User: The target is a DUF3870 domain-containing protein from Clostridia.

Target sequence: MKRMDGRILVGGSAKPPKEVTVYQTMTVQLLIDTETNCIVETNFNLLSPLTQACLEELVNGYCLNDSLEPLFKEIKEKICLSTTGALIRAIKNAVERYKERALNLD

Starting antibody Fv, numbered sequentially along each chain: VH: EVQLVESGGGLVQPGGSLRLSCAASGFTFDDDYTHWVRQAPGKGLEWVAYIDPYDGYTDYADSVKGRFTISADTSKNTAYLQMNSLRAEDTAVYYCAREDDEGDDDYDYVLAYWGQGTLVTVSS VL: DIQMTQSPSSLSASVGDRVTITCRASQDIDKKVAWYQQKPGKAPKLLIYSASSLQSGVPSRFSGSGSGTDFTLTISSLQPEDFATYYCQQNLRRRFTFGQGTKVEIK

Co-folded model of the target and the binder:
């Protein structure tokens, strides 16, 4: 089985708060299973491996058939960074791109 | 202060082409999404297209897909709408608008900044 | 695409009146609704986002409510500068759709 079998990769980006200077743009990639509409793998353009690992734990396995609000609530509660809002917006933008591609999720 | 100025509107015959420009100031082009929204005379608002400033991804309303192309030139801080194969029903005031996602906890796609619009008339 | 059905299409009111405009989405959109005001010959102006959050610089007489499919814009005491057309907009998805508009006229 190859990584891309039955899956697509989508990306999304968002601007961090203007006070944050180490990142110009925050970007996520989501590998999504098109049969289940669940996120298989997640990658962020982060300097911290710890932050990446924590976000993977929260995001991997989440199914897009459901509202994203429970996921975003959990990220806000558990990821207390100045960049948390931008990370969530990046995820939302990536999911939007997936839904546009899939068409039948609406 | 963010400011958007549209230009390039005018009278054109059906089947013709026109390019609209949206010049931005107080805004770097890679900050947020730019949209075109149109309004036919006496009618409501209709979303037309957007461009993702980060990787150039675009999407279009079904009514214009295949005929219109949104693009951007970051060196000029300007977005464009290339309109081909124009039809009478494309007659409208065309607004450019920009999202503002600063600190919004609900993460809505909010059109906080609008230009004053440019009129496109498609008539024989 | 998500349809937004707005009512009434127009109304007449006097200065000081309480005005209510409603908007219905064709599917559950949570609180992903914005409201815009547009005066003749001008661009739309954002009033309300996230169904009930007031945009900076907008007078407190404007308020919004609702969740799911039914949403309301309220002007608690109509002022002369409030005569305009009002639009609701879904922003659950970036392929925006707007209500047909509500024209508020002075009696």
């Amino acid at each position: 089985m190859k990584r891309m079998d039955g899956r697509i990769l989508v990306g999304g980006s968002a601007k961090p708060p203007k006070e944050v200077t180490v990142y110009q743009t925050m970007t996520v990639q989501l590998l999504i299973d098109t049969e289940t509409n669940c996120i298989v793998e997640t990658n962020f353009n982060l300097l911290s491996p710890l932050t990446q690992a924590c976000l993977e734990e929260l995001v991997n396995g989440y199914c897009l058939n459901d509202s994203l609000e429970p996921l975003f609530k959990e990220i806000k509660e558990k990821i207390c960074l100045s960049t948390t809002g931008a990370l969530i917006r990046a995820i939302k933008n990536a999911v939007e791109r997936y839904k546009e591609r899939a068409l039948n999720l609406d | 202060e963010v400011q958007l100025v549209e230009s390039g509107g005018g009278l054109v015959q059906p089947g013709g082409s026109l390019r609209l420009s949206c010049a931005a100031s107080g805004f770097t082009f890679d900050d947020d999404y730019t949209h075109w929204v149109r309004q036919a005379p006496g009618k409501g608002l209709e979303w037309v297209a957007y461009i993702d400033p980060y990787d150039g991804y675009t999407d279009y309303a079904d009514s214009v897909k295949g005929r219109f192309t949104i693009s951007a030139d970051t060196s000029k801080n300007t977005a464009y709408l290339q309109m081909n194969s124009l039809r009478a029903e494309d007659t409208a005031v065309y607004y450019c608008a920009r999202e503002d996602d600063e600190g919004d906890d609900d993460y809505d796609y909010v059109l906080a900044y609008w230009g004053q619009g440019t009129l496109v008339t498609v008539s024989s | 695409d998500i349809q937004m059905t707005q009512s009434p299409s127009s109304l007449s009111a006097s200065v000081g009146d309480r005005v209510t405009i409603t908007c219905r989405a064709s599917q559950d959109i949570d609180k992903k609704v914005a409201w815009y005001q547009q005066k003749p010959g001008k661009a739309p102006k954002l009033l309300i986002y996230s169904a009930s959050s007031l945009q900076s610089g907008v007078p407190s007489r404007f308020s919004g409510s609702g969740s799911g499919t039914d949403f309301t814009l309220t002007i608690s005491s109509l002022q002369p500068e409030d005569f305009a057309t009002y639009y609701c907009q879904q922003n659950l998805r970036r392929r925006f759709t707007f209500g047909q508009g509500t024209k508020v006229e002075i009696k």

All structures and binding outcomes here are computational predictions, with none measured. What does heavy D30N do?

Model: Computed binding is about the same, so the starting design remains the current lead. In CDR-H1, heavy D30 forms a salt bridge with target K15, which the neutral asparagine only grazes. The pose shifts, bringing heavy D59 against target E100 and pairing heavy D105 with target K76, which may offset the loss.

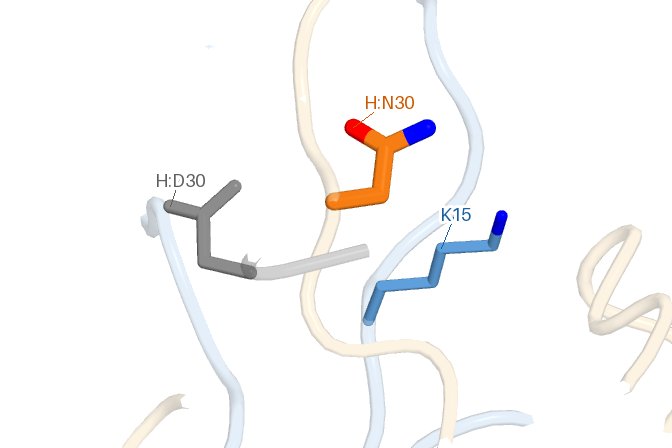
Heavy D30N beside target K15, with the old side chain gray, the new one orange and the target blue. Here and below, any dashes link polar atoms that lie close in one sampled model; the text counts only contacts that most of the models share.

User: What about light D30E?

Model: Predicted affinity is higher, and this mutant becomes the current lead. The CDR-L1 aspartate has no stable contact, while the longer glutamate just reaches target S67. Light R93 also gains a salt bridge to target E96, so the benefit may be partly indirect.

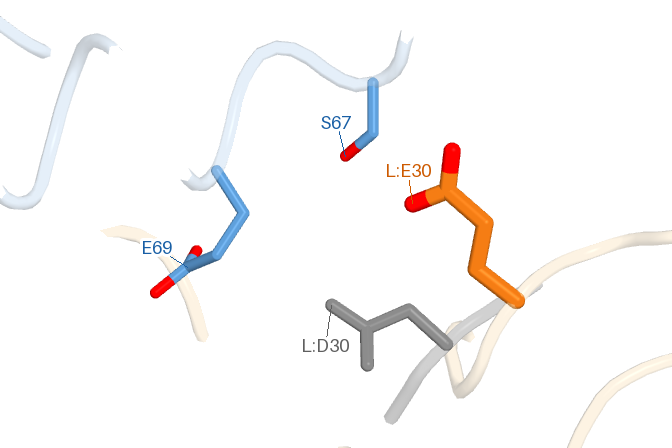
Light D30E with target S67 and E69.

User: And heavy Y107W, in CDR-H3?

Model: Computed binding holds roughly steady, so the tyrosine stays. It has no consistent partner in the current lead, whereas tryptophan rests against target E69, F72, K76 and I88 and makes a backbone hydrogen bond with K92. Heavy D104 also pairs with target K76. These extra contacts leave the flat outcome unexplained.

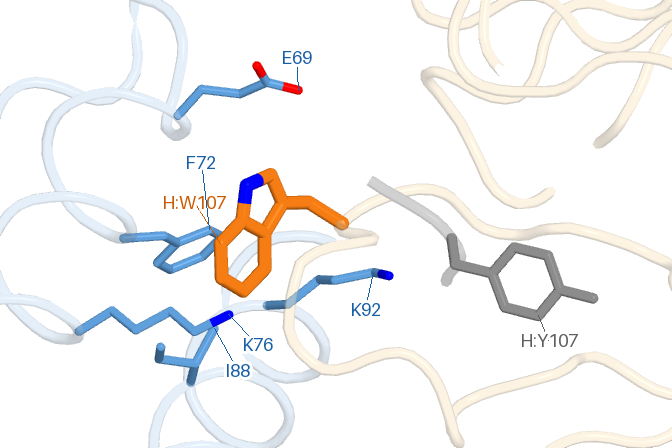
Heavy Y107W among target E69, F72, K76, I88 and K92, with the old binder overlaid on the new pose.

User: How does heavy Y57R fare?

Model: It is predicted to diminish binding sharply and is dropped. Heavy Y57, in CDR-H2, lies against target R97; with arginine, the complex cannot be placed reliably. Replacing an aromatic ring with a positive charge beside another arginine is a plausible cause.

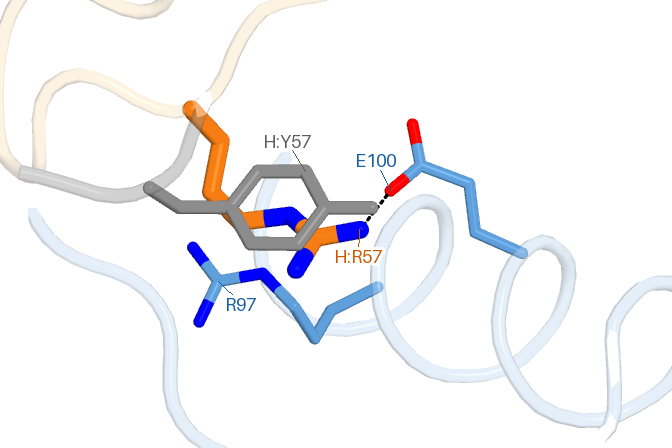
Heavy Y57R with target R97 and E100.

User: What happens with heavy Y109H?

Model: Computed binding goes down, and the current lead stands. The CDR-H3 tyrosine leans on target E96, and histidine keeps that contact while adding a hydrogen bond. However, light R93 loses its packing and salt bridge with E96, and heavy D101 loses its backbone hydrogen bond with target R89. The smaller ring may support the surrounding interface less well.

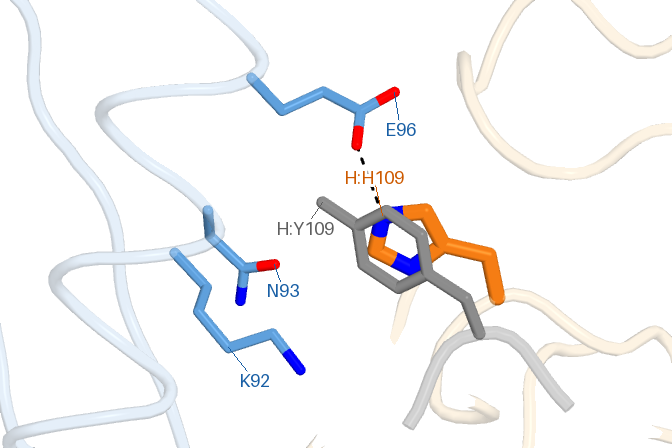
Heavy Y109H near target K92, N93 and E96.

User: And heavy F29Q?

Model: Predicted affinity is lower, so phenylalanine is retained. This CDR-H1 residue only skims target K15, and glutamine similarly skims K15 and K18. Farther away, heavy D101 stops packing against target R89. Phenylalanine here commonly anchors the loop within an antibody, so a polar replacement may unsettle it.

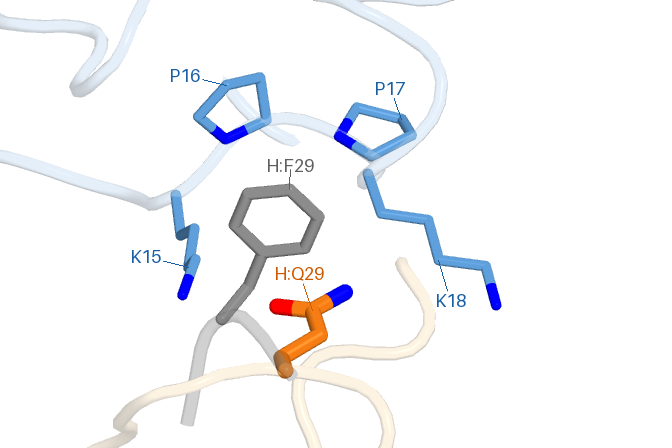
Heavy F29Q alongside target K15, P16, P17 and K18.

User: What does heavy D101T do?

Model: It is predicted to boost binding and joins light D30E in the current lead. The CDR-H3 aspartate has packing and a backbone hydrogen bond with target R89, while threonine makes no lasting contact in this model. The contacts do not explain the gain, though removing a charge from a very acidic loop might ease internal repulsion.

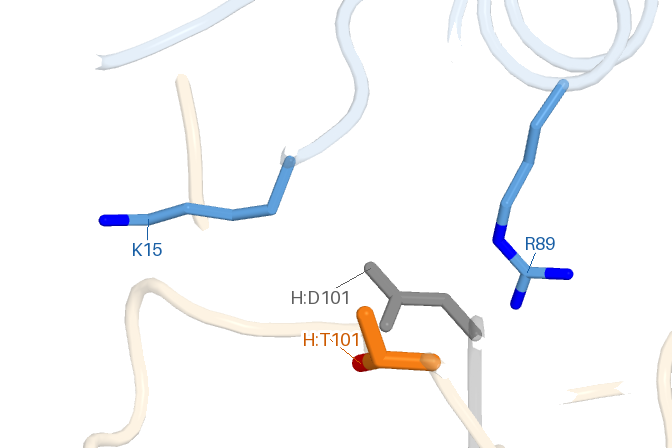
Heavy D101T with target K15 and R89.

User: What if light E30D now restores the aspartate?

Model: Computed binding goes down steeply, so glutamate is kept. In the current lead, light E30 sits against target S67 and hydrogen bonds to it, despite the negative charge of target E69 nearby. Aspartate only brushes both. Since the charge is identical, the extra methylene's reach probably matters.

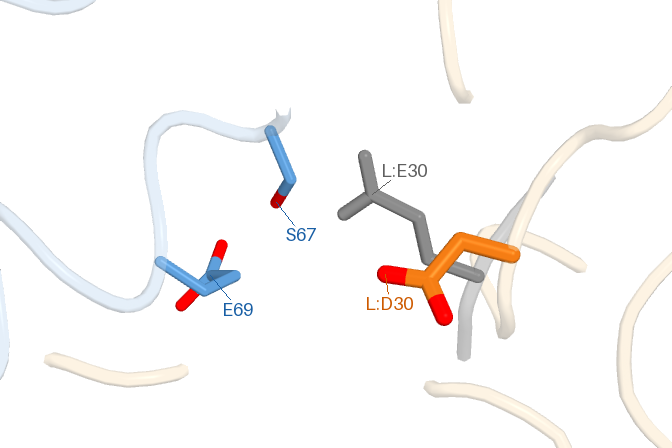
Light E30D beside target S67 and E69.

User: How does heavy Y109H behave in this background?

Model: Predicted affinity is much lower, and the substitution is again discarded. Tyrosine now packs against target K92 and E96 and hydrogen bonds to E96, while the histidine mutant yields no dependable binding arrangement. Both histidine results suggest a need for a larger ring.

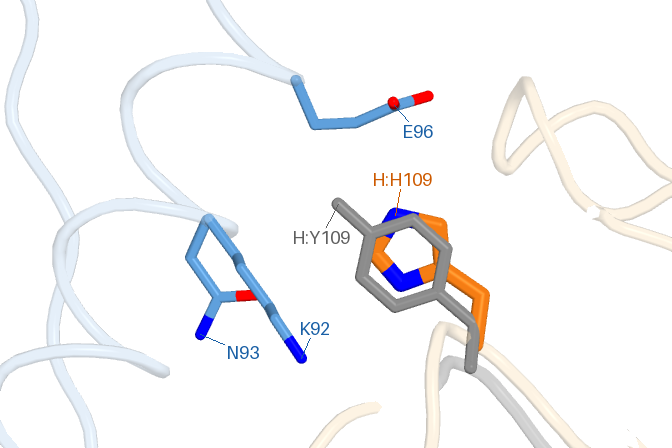
Heavy Y109H with target K92, N93 and E96.

User: What about heavy D30E?

Model: Computed binding goes down, leaving the current lead in place. Glutamate fails to keep the aspartate's salt bridge to target K15, and light E30 loses its packing against target S67. Asparagine's tolerance in the starting design hints that length matters more than charge here.

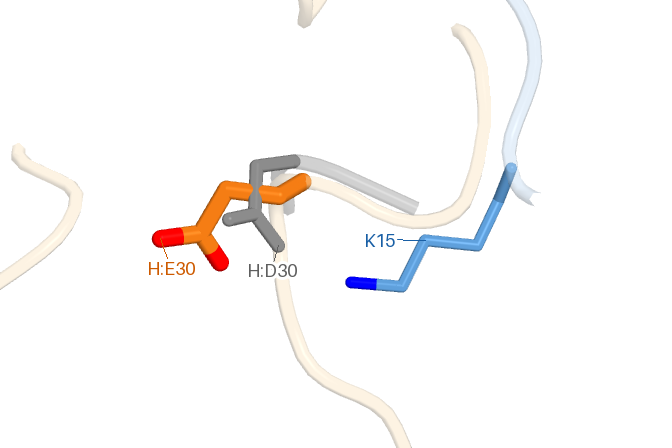
Heavy D30E with target K15.

User: And heavy D108I?

Model: This substitution is predicted to diminish binding greatly and is set aside. Either CDR-H3 side chain makes only glancing contact with target K92. Elsewhere, heavy D30 and Y107 gain packing, but light E30 loses its hydrogen bond to target S67, and light R93 gives up target E96 and sits near the positive target K99. The aspartate may help position the neighboring light-chain loops.

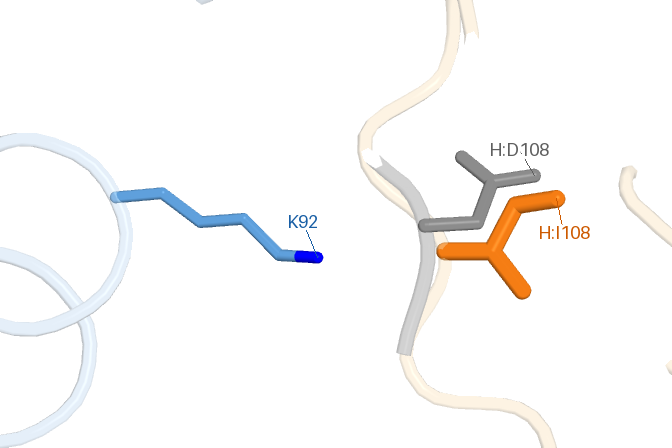
Heavy D108I near target K92.

User: What comes of heavy E99N?

Model: Predicted affinity is far lower, so glutamate stays. Neither residue at this CDR-H3 position steadily engages the target. Yet heavy Y54 trades its contact with target A14 and hydrogen bond to the K15 backbone for packing against T27, and heavy Y109 stops packing against target E96. This suggests a structural role for heavy E99.

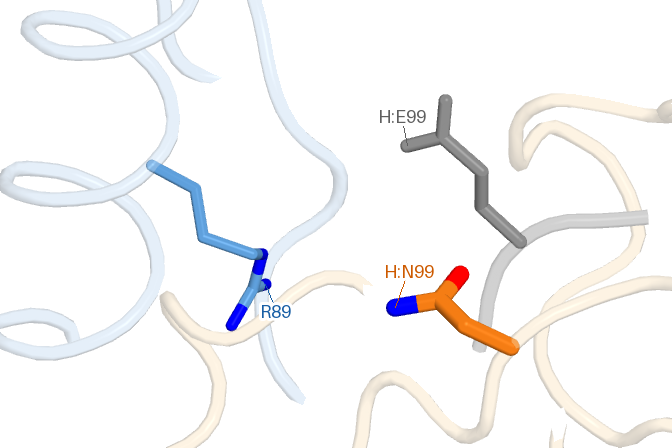
Heavy E99N with target R89.

User: How about heavy D52I, in CDR-H2?

Model: Computed binding goes down sharply, and the mutant is dropped. Aspartate forms a salt bridge with target R97, whereas the nonpolar isoleucine finds no regular partner. Heavy Y54 also loses its hydrogen bond to the target K15 backbone. A new hydrogen bond from heavy Y33 to target N93 apparently cannot compensate.

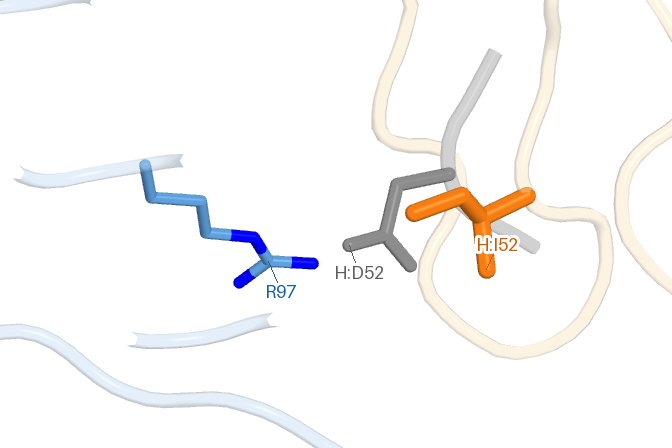
Heavy D52I beside target R97.

User: And heavy D52Y?

Model: Predicted affinity is again much lower, so aspartate remains. Tyrosine replaces the salt bridge with faint contacts to target S13, A14, K15, N93 and R97. Heavy Y33 gains hydrogen bonds to target N93 and R97, but heavy Y54 switches its hydrogen bond from the backbone of target K15 to that of Q24, and light E30 loses packing against target S67. Bulk seems a poor substitute for the charge pair.

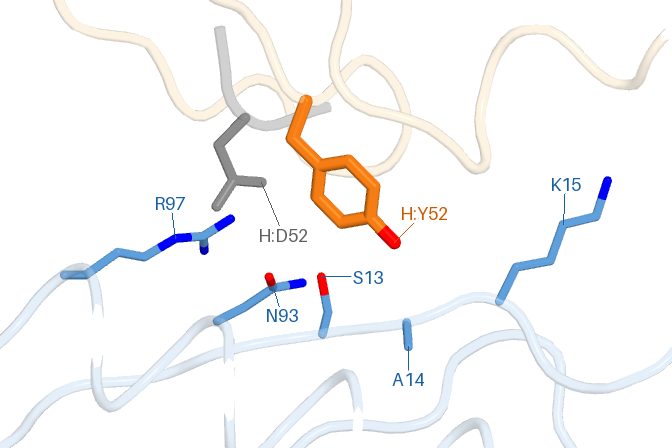
Heavy D52Y among target S13, A14, K15, N93 and R97.

User: What does heavy Y57F do?

Model: Computed binding is essentially unchanged, and the current lead keeps tyrosine. Both rings lie against target R97, suggesting that the aromatic face matters more than the hydroxyl in this background.

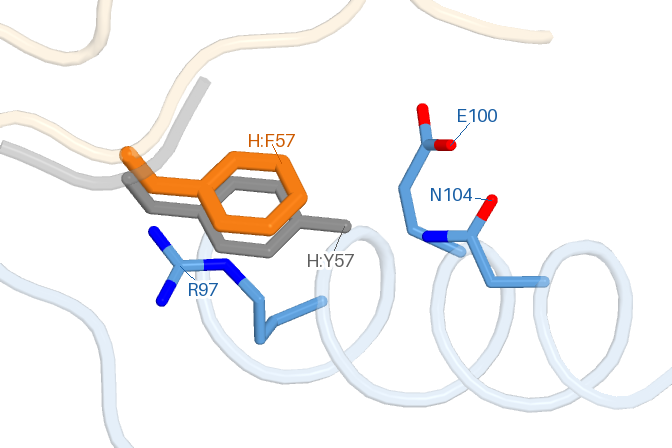
Heavy Y57F with target R97, E100 and N104.

User: What about heavy Y109W?

Model: Computed binding goes up, making this mutant the current lead. Tryptophan preserves the packing against target K92 and E96 but gives up tyrosine's hydrogen bond to E96, while heavy Y107 gains contact with target R89. Together with the histidine mutants, this suggests that a broad aromatic surface is worth more here than a hydrogen bond.

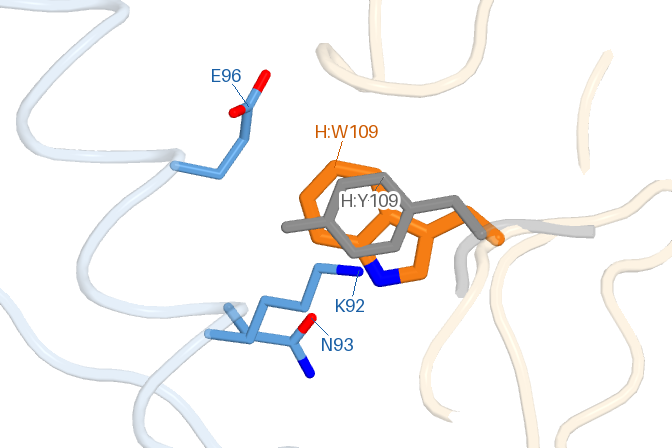
Heavy Y109W beside target K92, N93 and E96.

User: How does heavy Y57K turn out?

Model: It is predicted to diminish binding severely and is not kept. Tyrosine now rests on target R97 and E100 and hydrogen bonds to E100. Lysine forms a salt bridge with E100 but puts its positive charge against R97, and heavy T101 loses the packing it now has with target R89. As with arginine, repulsion and the missing ring are likely costs.

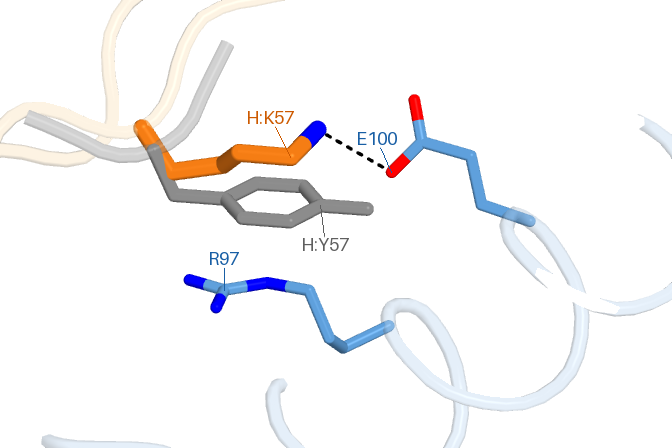
Heavy Y57K near target R97 and E100.

User: And heavy D52K?

Model: Predicted affinity is far lower, so the current lead is unchanged. Lysine exchanges the salt bridge to target R97 for hydrogen bonds to the side chain and backbone of target S13. Heavy D55 also leaves R97 for S13, heavy Y57 bonds to the target G11 backbone, and heavy Y107 comes away from target K76. Every replacement tried at heavy D52 breaks its pairing with R97, the likely shared cause.

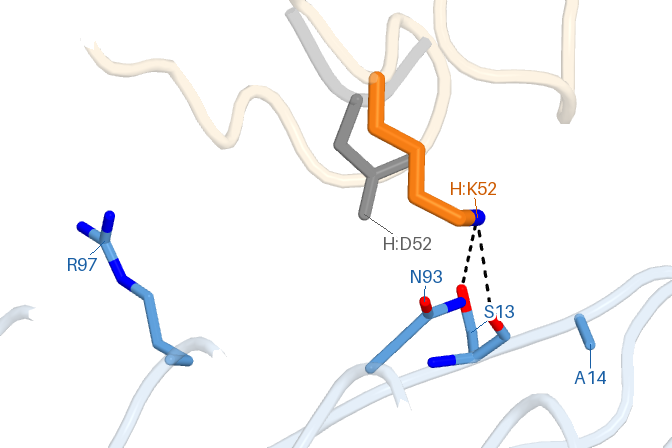
Heavy D52K with target S13, A14, N93 and R97.

User: Which design is best overall?

Model: The one combining light D30E, heavy D101T and heavy Y109W. Its predicted affinity is far higher than the starting design's, and its interface is modelled with confidence.

Final sequence: VH: EVQLVESGGGLVQPGGSLRLSCAASGFTFDDDYTHWVRQAPGKGLEWVAYIDPYDGYTDYADSVKGRFTISADTSKNTAYLQMNSLRAEDTAVYYCAREDTEGDDDYDWVLAYWGQGTLVTVSS VL: DIQMTQSPSSLSASVGDRVTITCRASQDIEKKVAWYQQKPGKAPKLLIYSASSLQSGVPSRFSGSGSGTDFTLTISSLQPEDFATYYCQQNLRRRFTFGQGTKVEIK

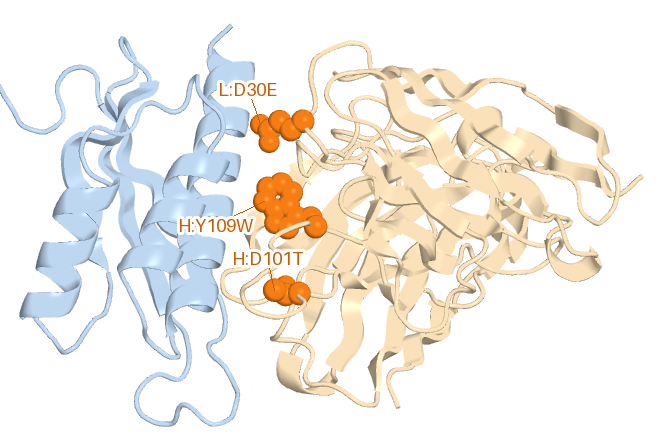
The whole final complex, with the target pale blue, the binder pale orange and the substituted side chains as orange spheres.

User: What does this target want from a binder?

Model: The predictions favor surrounding target R97 with acids at heavy 52 and 55 and an aromatic ring, tyrosine or phenylalanine, at heavy 57. They favor a large aromatic at heavy 109 against target K92 and E96, glutamate at light 30 to reach target S67, and threonine over aspartate at heavy 101 beside target R89. A short side chain suits heavy 30, next to target K15.

In the final model, light R93 and R94 also hold target E96, light K32 pairs with target E69, heavy Y54 covers target S13, T25 and T27, and heavy D105 and Y107 engage target K76. Of these positions only heavy 107 is varied, and tryptophan brings no computed advantage.

The predictions argue against positive charges at heavy 52 or 57, hydrophobic bulk at heavy 52 and histidine at heavy 109. They also favor keeping heavy F29, E99 and D108, which scarcely meet the target but may shape the loops that do.